# Nanobody variants against ribosomal protein bS6

The target was bS6, a protein of the small ribosomal subunit, from a bacterium of the Terrabacteria group. The site lay mainly across its β-strands, where aromatic and aliphatic side chains sit among charged ones.

Target sequence: MHTYELMIISHGSLAEDTVQSVIDRFQKLVGDLGGSVDRVDHWGKREFAYEIDHMREGYYTVLDIQLPGDQLAELERQLHIADEVVRHKAIRPDLRTKKVG

Starting nanobody: QVQLQESGGGLVQPGGSLRLSCAASGFSIYDYVMSWVRQAPGEGREWVSDILDRYNVMFYADSVKGRFTIARDNVKNTLYLLMDSLKSDDTAVYYCARAATKHSPPGMENLAHWGQGTQVTVSS

Backbone model:
Amino acid sequence: MHTYELMIISHGSLAEDTVQSVIDRFQKLVGDLGGSVDRVDHWGKREFAYEIDHMREGYYTVLDIQLPGDQLAELERQLHIADEVVRHKAIRPDLRTKKVG
Amino acid sequence: QVQLQESGGGLVQPGGSLRLSCAASGFSIYDYVMSWVRQAPGEGREWVSDILDRYNVMFYADSVKGRFTIARDNVKNTLYLLMDSLKSDDTAVYYCARAATKHSPPGMENLAHWGQGTQVTVSS
Repeated sequence: MHTYELMIISHGSLAEDTVQSVIDRFQKLVGDLGGSVDRVDHWGKREFAYEIDHMREGYYTVLDIQLPGDQLAELERQLHIADEVVRHKAIRPDLRTKKVG
Repeated sequence: QVQLQESGGGLVQPGGSLRLSCAASGFSIYDYVMSWVRQAPGEGREWVSDILDRYNVMFYADSVKGRFTIARDNVKNTLYLLMDSLKSDDTAVYYCARAATKHSPPGMENLAHWGQGTQVTVSS
């Protein structure tokens, strides 16, 4: 079981209710994969630095999750194929203090 | 202690370029939303750009898109603002700022630590 911080960028053309439903779907998926969601932060609609997939903006949501380490690939696969998701990124926040050899 | 020190401002002709630097200490710029904000004489503060380095995400105000680039050097723990095609409207004091917490989203309302500022003057 590992802690991840997951950023999801949802399509800027979506209604806010639809964005909420998309995030709820992925929260459920985290649970189905044996994990849990500790925190959801909705950052709202933001303009991109440059066009992504013919869009100038998207909805940013950040989730703090617990997930079995071998399940991250499946979560990311589902995020990648979801039409509502423009981009995602997962990080391990607890690794930021590691010693470097 | 969190400290931010801007430098690199100066007098420049319209169409010119400048690079601003913000040396940070007491925290890693990788972990926080870092911002550039400017204030022209007699005006309120105007947000310019954000970076959240751990996600490699950058945001820009419409007034500077295509002309300014936010950048960083994590080894030097230094934030940069590369300014090209400068206009008289870009004349302002430029501040570097850090969000209050690692979880704070982008937005001026979430900035809690500020540098002293560096003056940029674009004279016609």

Residues are numbered sequentially along each chain, without an antibody numbering scheme. Nothing was measured at the bench: every structure and outcome here is a computed prediction.

## 1. L52I

The L52I mutant was classed as affinity-enhancing in the prediction. In CDR2, leucine and isoleucine both lay against target Trp43, but the mutant added contacts elsewhere: binder Tyr55 reached Trp43, and binder His103 hydrogen-bonded to target Asp64. Branching nearer the backbone may have seated the loops better. This mutant became the current lead.

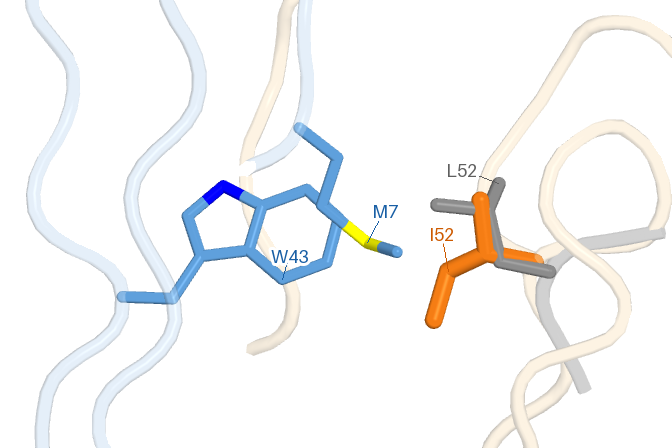
L52I, with the old side chain in gray, the new one in orange, and target Met7 and Trp43 in blue. Dashes in these pictures mark polar contacts in a single prediction; the text counts only contacts that most of the models share.

## 2. Y55K

Y55K greatly weakened predicted affinity. The CDR2 tyrosine had hydrogen-bonded to target Glu5 and rested against Glu5, Met7, Trp43, Lys89 and Ile91. With lysine, the nanobody could not be placed reliably. A flexible, charged chain was probably a poor substitute for a ring on this largely nonpolar patch.

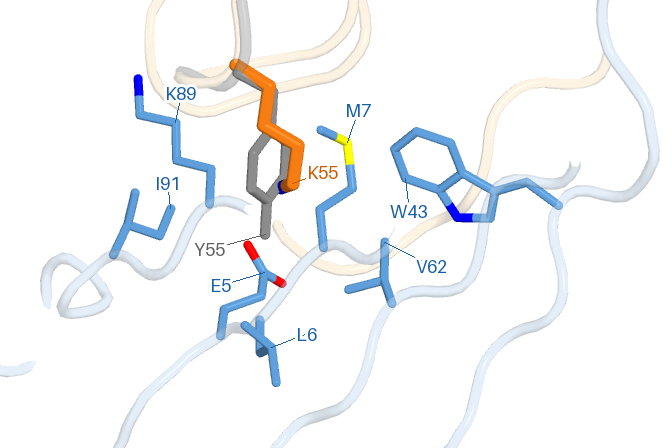
Y55K laid onto the earlier pose, with target Glu5, Met7, Trp43, Lys89 and Ile91.

## 3. F59I

After F59I, modelled binding was far worse than that of the current lead. Phe59, in CDR2, had leaned on target Arg46 and Tyr60, and the mutant found no convincing binding position. Arginine and tyrosine both offer flat faces, which presumably suited a ring better than a shorter, branched chain.

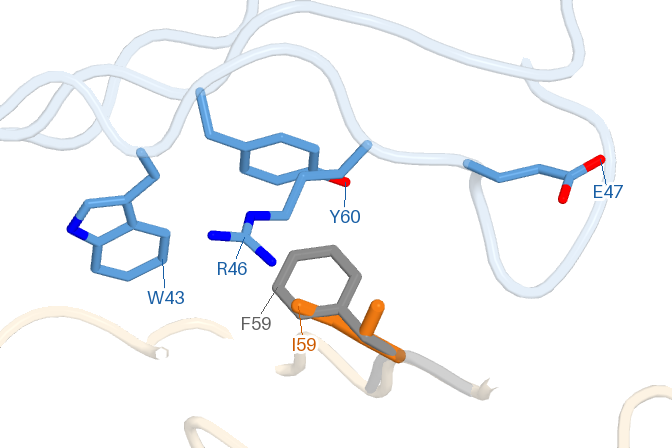
F59I laid onto the earlier pose, with target Trp43, Arg46, Glu47 and Tyr60.

## 4. P105F

Were the binder to take on P105F, the predicted result would be a large loss of binding. The CDR3 proline had sat against target Trp43, whereas phenylalanine left the docking uncertain. The space beside the tryptophan may have been too small for it.

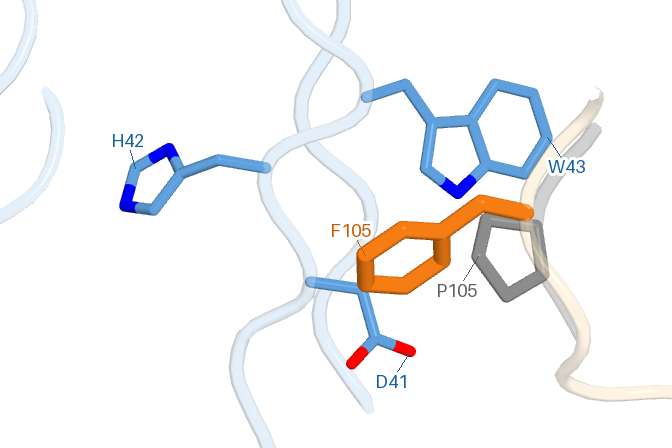
P105F beside target Asp41, His42 and Trp43.

## 5. I52Y

I52Y, placed in the current lead, shifted computed binding sharply for the worse. Binder Ile52 had touched target Trp43, and no dependable complex emerged with tyrosine. As at binder position 105, a bulky ring probably crowded the approach to that tryptophan.

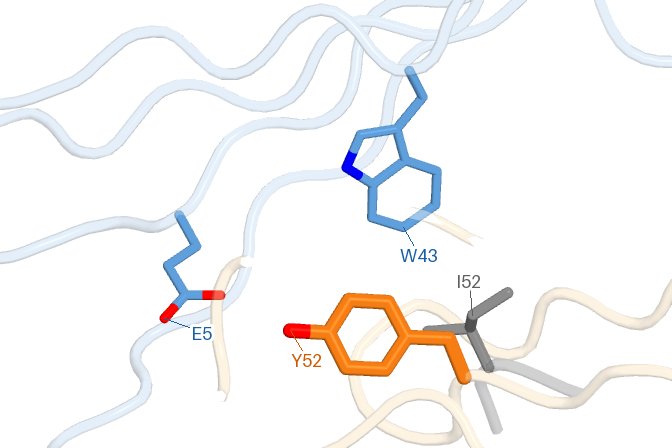
I52Y with target Glu5 and Trp43.

## 6. I52M

The I52M mutant was predicted to be affinity-reducing, though less severely than the tyrosine. Its placement was also uncertain, so I could not tell whether the contact with target Trp43 survived. Methionine is nonpolar but longer and more flexible than isoleucine, suggesting that shape mattered as well as hydrophobicity.

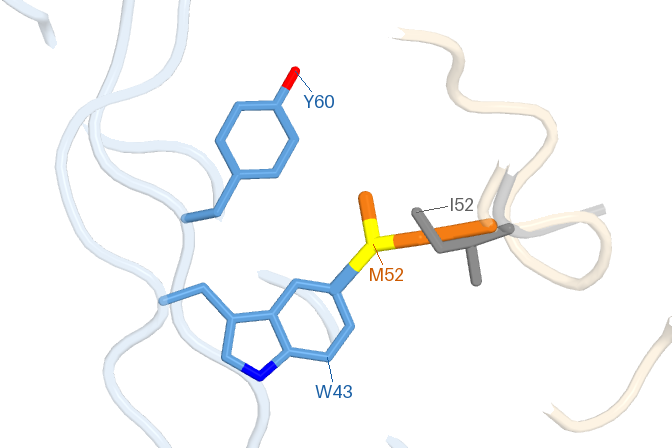
I52M with target Trp43 and Tyr60.

## 7. Y55A

Y55A cut expected affinity steeply. It removed the binder ring that had spanned target Met7, Trp43 and Ile91, along with the hydroxyl bonded to Glu5, and no trustworthy arrangement remained. Lost nonpolar surface was a plausible cause, although this edit alone could not separate ring from hydroxyl.

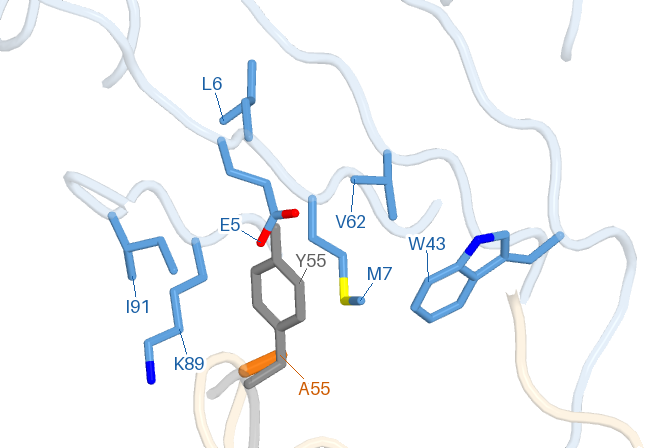
Y55A among target Glu5, Met7, Trp43, Val62 and Ile91.

## 8. K102R

With K102R, predicted binding was far better than that of the current lead. The CDR3 lysine had made no lasting contact with the target, while arginine formed a salt bridge to target Glu5. Both carry a positive charge, so the gain likely came from arginine's longer reach and its flat guanidinium group, which pairs well with a carboxylate. The edit was carried forward with L52I.

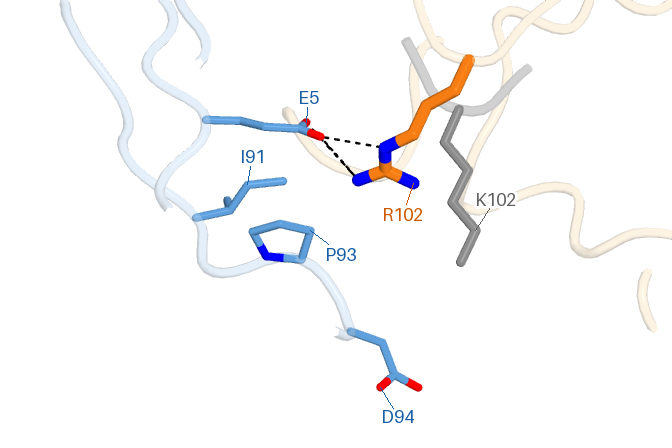
K102R with target Glu5, Ile91, Pro93 and Asp94.

## 9. V57Y

Taking on V57Y cost the nanobody binding in the prediction. The CDR2 valine had contacted target Met7 and Tyr60; tyrosine kept both and reached Ile9 and Phe48, but the nanobody shifted. Binder Tyr55 lost target Trp43 and Val62 while gaining contact with Glu5 and a backbone hydrogen bond to Lys89. The added contacts apparently did not repay that displacement, and valine stayed.

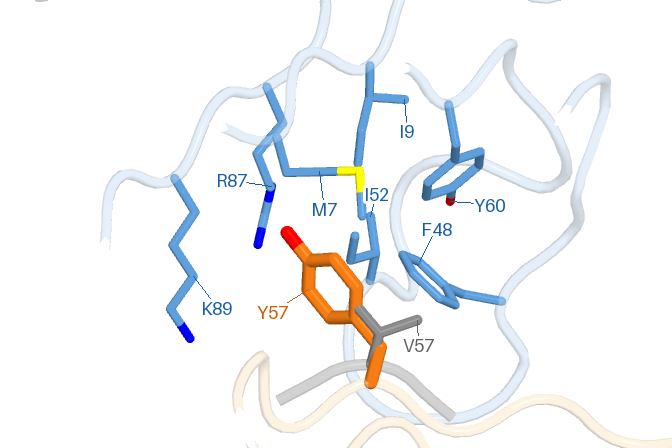
V57Y with target Met7, Ile9, Phe48 and Tyr60.

## 10. Y55F

Y55F, introduced into the current lead, moved modelled binding in a favorable direction. Phenylalanine gave up the hydrogen bond to target Glu5 and the contact with Trp43, lying instead against Glu5 while keeping Met7, Val62 and Ile91. Read alongside the lysine and alanine mutants, this pointed to the ring as the useful part. The hydroxyl may have been dispensable with binder Arg54 and Arg102 already paired to Glu5. Phe55 joined the current lead.

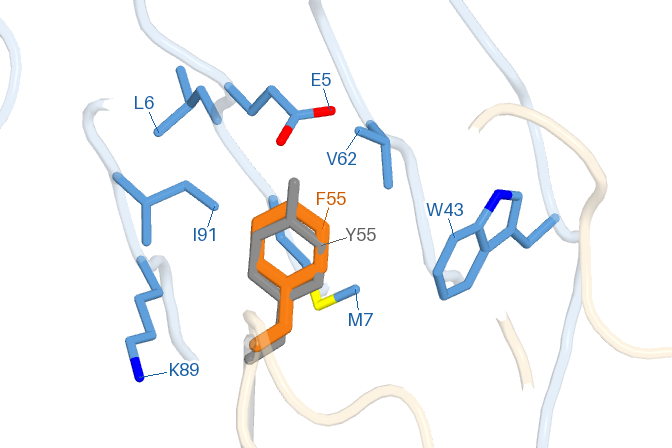
Y55F among target Glu5, Met7, Trp43, Val62 and Ile91.

## 11. Y30Q

The Y30Q mutant came out as affinity-reducing in the calculation. In the current lead, Tyr30 of CDR1 rested on target Arg96, whereas glutamine found no consistent partner. An aromatic face probably offered the arginine a broader surface than a small, mobile amide could.

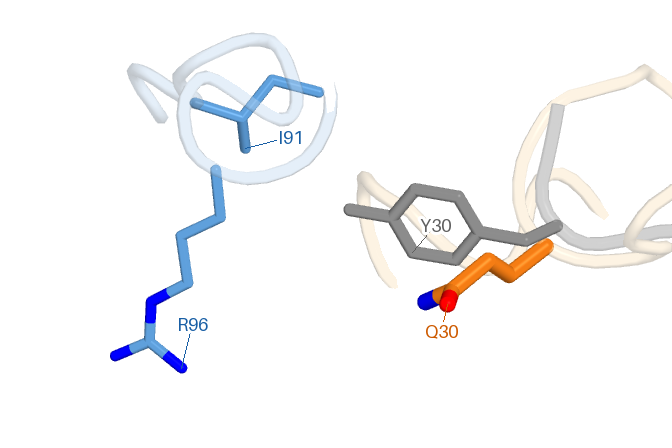
Y30Q with target Ile91 and Arg96.

## 12. P106H

P106H markedly weakened computed affinity. The CDR3 proline had fitted against target Trp43 and Arg46, with a backbone hydrogen bond to Arg46. Histidine touched both and added target Tyr60, and binder Val33 gained contact with Trp43, but the hydrogen bond disappeared. Proline's restraint on the loop may have been worth more than the extra contacts.

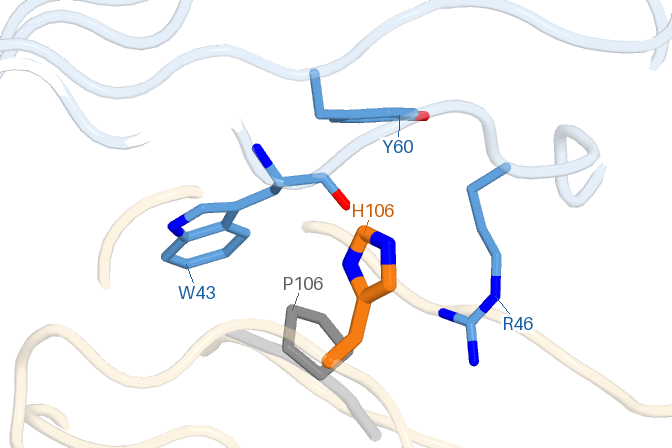
P106H with target Trp43, Arg46 and Tyr60.

## 13. P106V

After P106V, expected binding fell far below that of the current lead. Valine preserved the contacts with target Trp43 and Arg46 and even the backbone hydrogen bond, so the contacts did not explain the drop. I inferred that proline's ring, which restricts backbone rotation, helped hold CDR3 in shape.

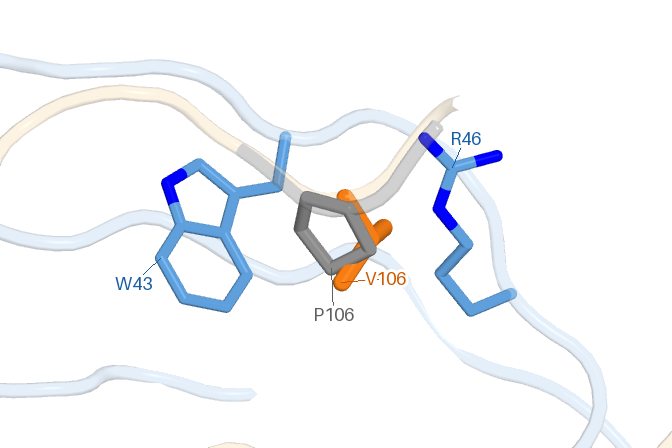
P106V beside target Trp43 and Arg46.

## 14. I52D

Were I52D adopted, a large loss of binding would be expected. Aspartate still touched target Trp43, and binder Phe59 now did too, while binder Val57 lost target Tyr60. Burying a carboxylate against tryptophan takes it from water without offering a countercharge, which was the likely penalty.

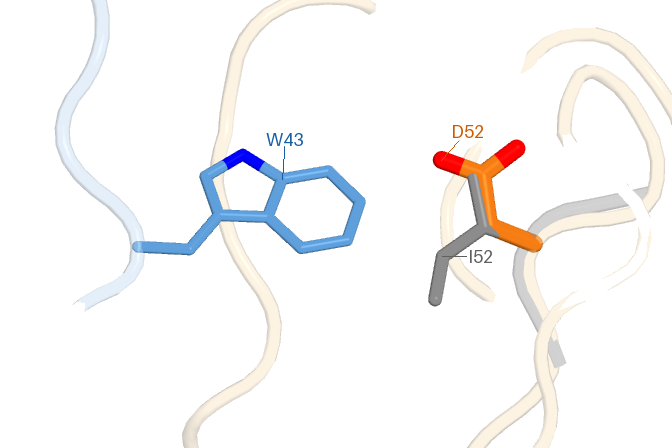
I52D beside target Trp43.

## 15. M58P

M58P, made in the current lead, pushed predicted binding strongly downward. Methionine and proline alike only grazed target Ala49, so direct contacts gave no explanation. Proline removes a backbone NH and may have distorted the CDR2 segment that presents Val57 and Phe59.

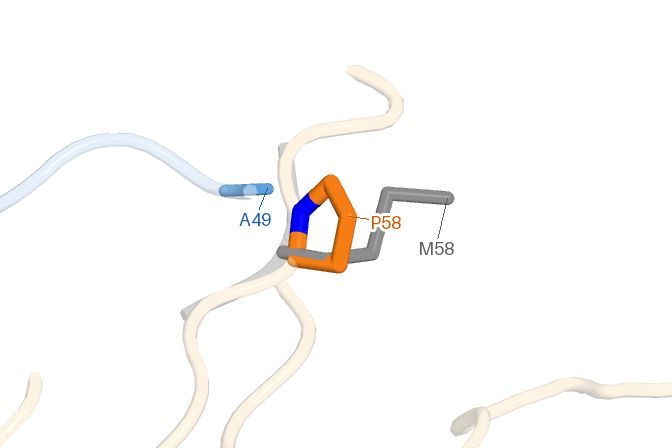
M58P near target Ala49.

## 16. P105V

The P105V mutant was predicted to be about affinity-neutral. Valine kept proline's contact with target Trp43; binder Phe59 gained contact with that tryptophan, and binder Pro106 no longer nestled against target Arg46. Given the phenylalanine result, position 105 seemed to need compactness more than proline itself. The current lead kept Pro105.

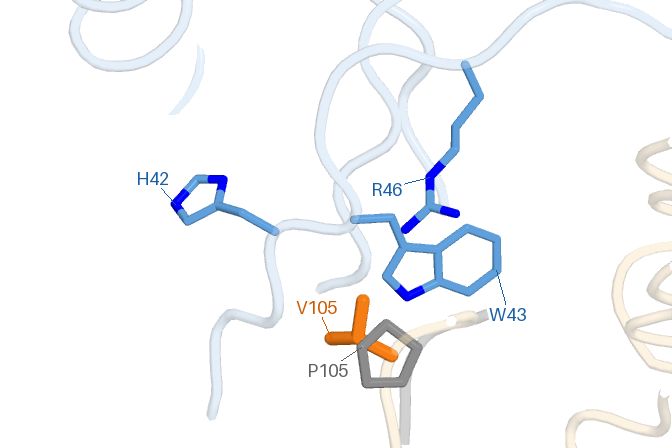
P105V with target His42, Trp43 and Arg46.

## 17. P106L

P106L lowered modelled affinity by a wide margin. Leucine still met target Trp43 and Arg46 but lacked the backbone hydrogen bond to Arg46. Since valine had kept that bond and also fared badly, loss of proline's shape and rigidity was the more plausible common cause.

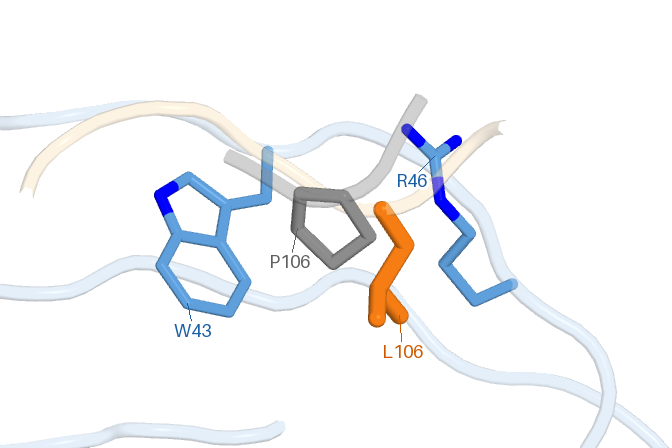
P106L beside target Trp43 and Arg46.

## The best design and what the target wants

The best design carried L52I, Y55F and K102R. Its predicted binding was far better than that of the start, and its interface was modelled with confidence.

Final nanobody: QVQLQESGGGLVQPGGSLRLSCAASGFSIYDYVMSWVRQAPGEGREWVSDIIDRFNVMFYADSVKGRFTIARDNVKNTLYLLMDSLKSDDTAVYYCARAATRHSPPGMENLAHWGQGTQVTVSS

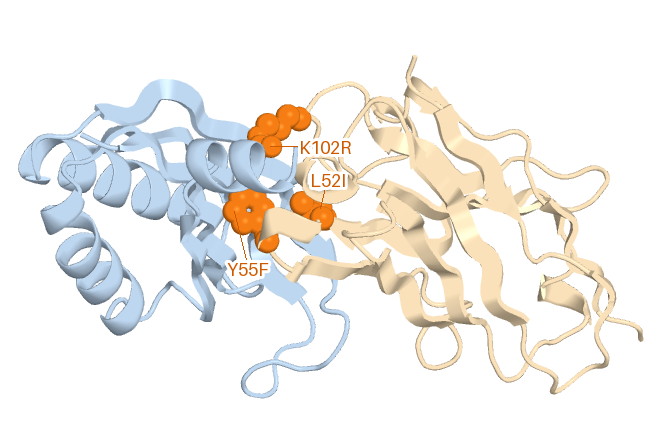
The final complex, with the target in pale blue, the binder in pale orange, and side chains that differ from the start as orange spheres.

The predictions favored compact, nonpolar binder residues around target Trp43: isoleucine at 52, proline or valine at 105, and specifically proline at 106. They favored aromatic rings elsewhere, with Phe55 over target Met7, Val62 and Ile91, Phe59 against target Arg46 and Tyr60, and Tyr30 on target Arg96. A small valine at 57 suited target Met7 and Tyr60.

Among polar contacts, they preferred arginine to lysine at 102, where it joined binder Arg54 at target Glu5. Binder Lys65 also paired with target Glu47, and binder His103 with target Asp64, although positions 54, 65 and 103 were never varied.

The predictions disfavored bulky rings at 52, 57 and 105, charge at 52 or 55, loss of the rings at 30, 55 and 59, and proline at 58. Extra contacts alone did not improve predicted binding, which seemed to depend more on side chains that fitted without disturbing the loops.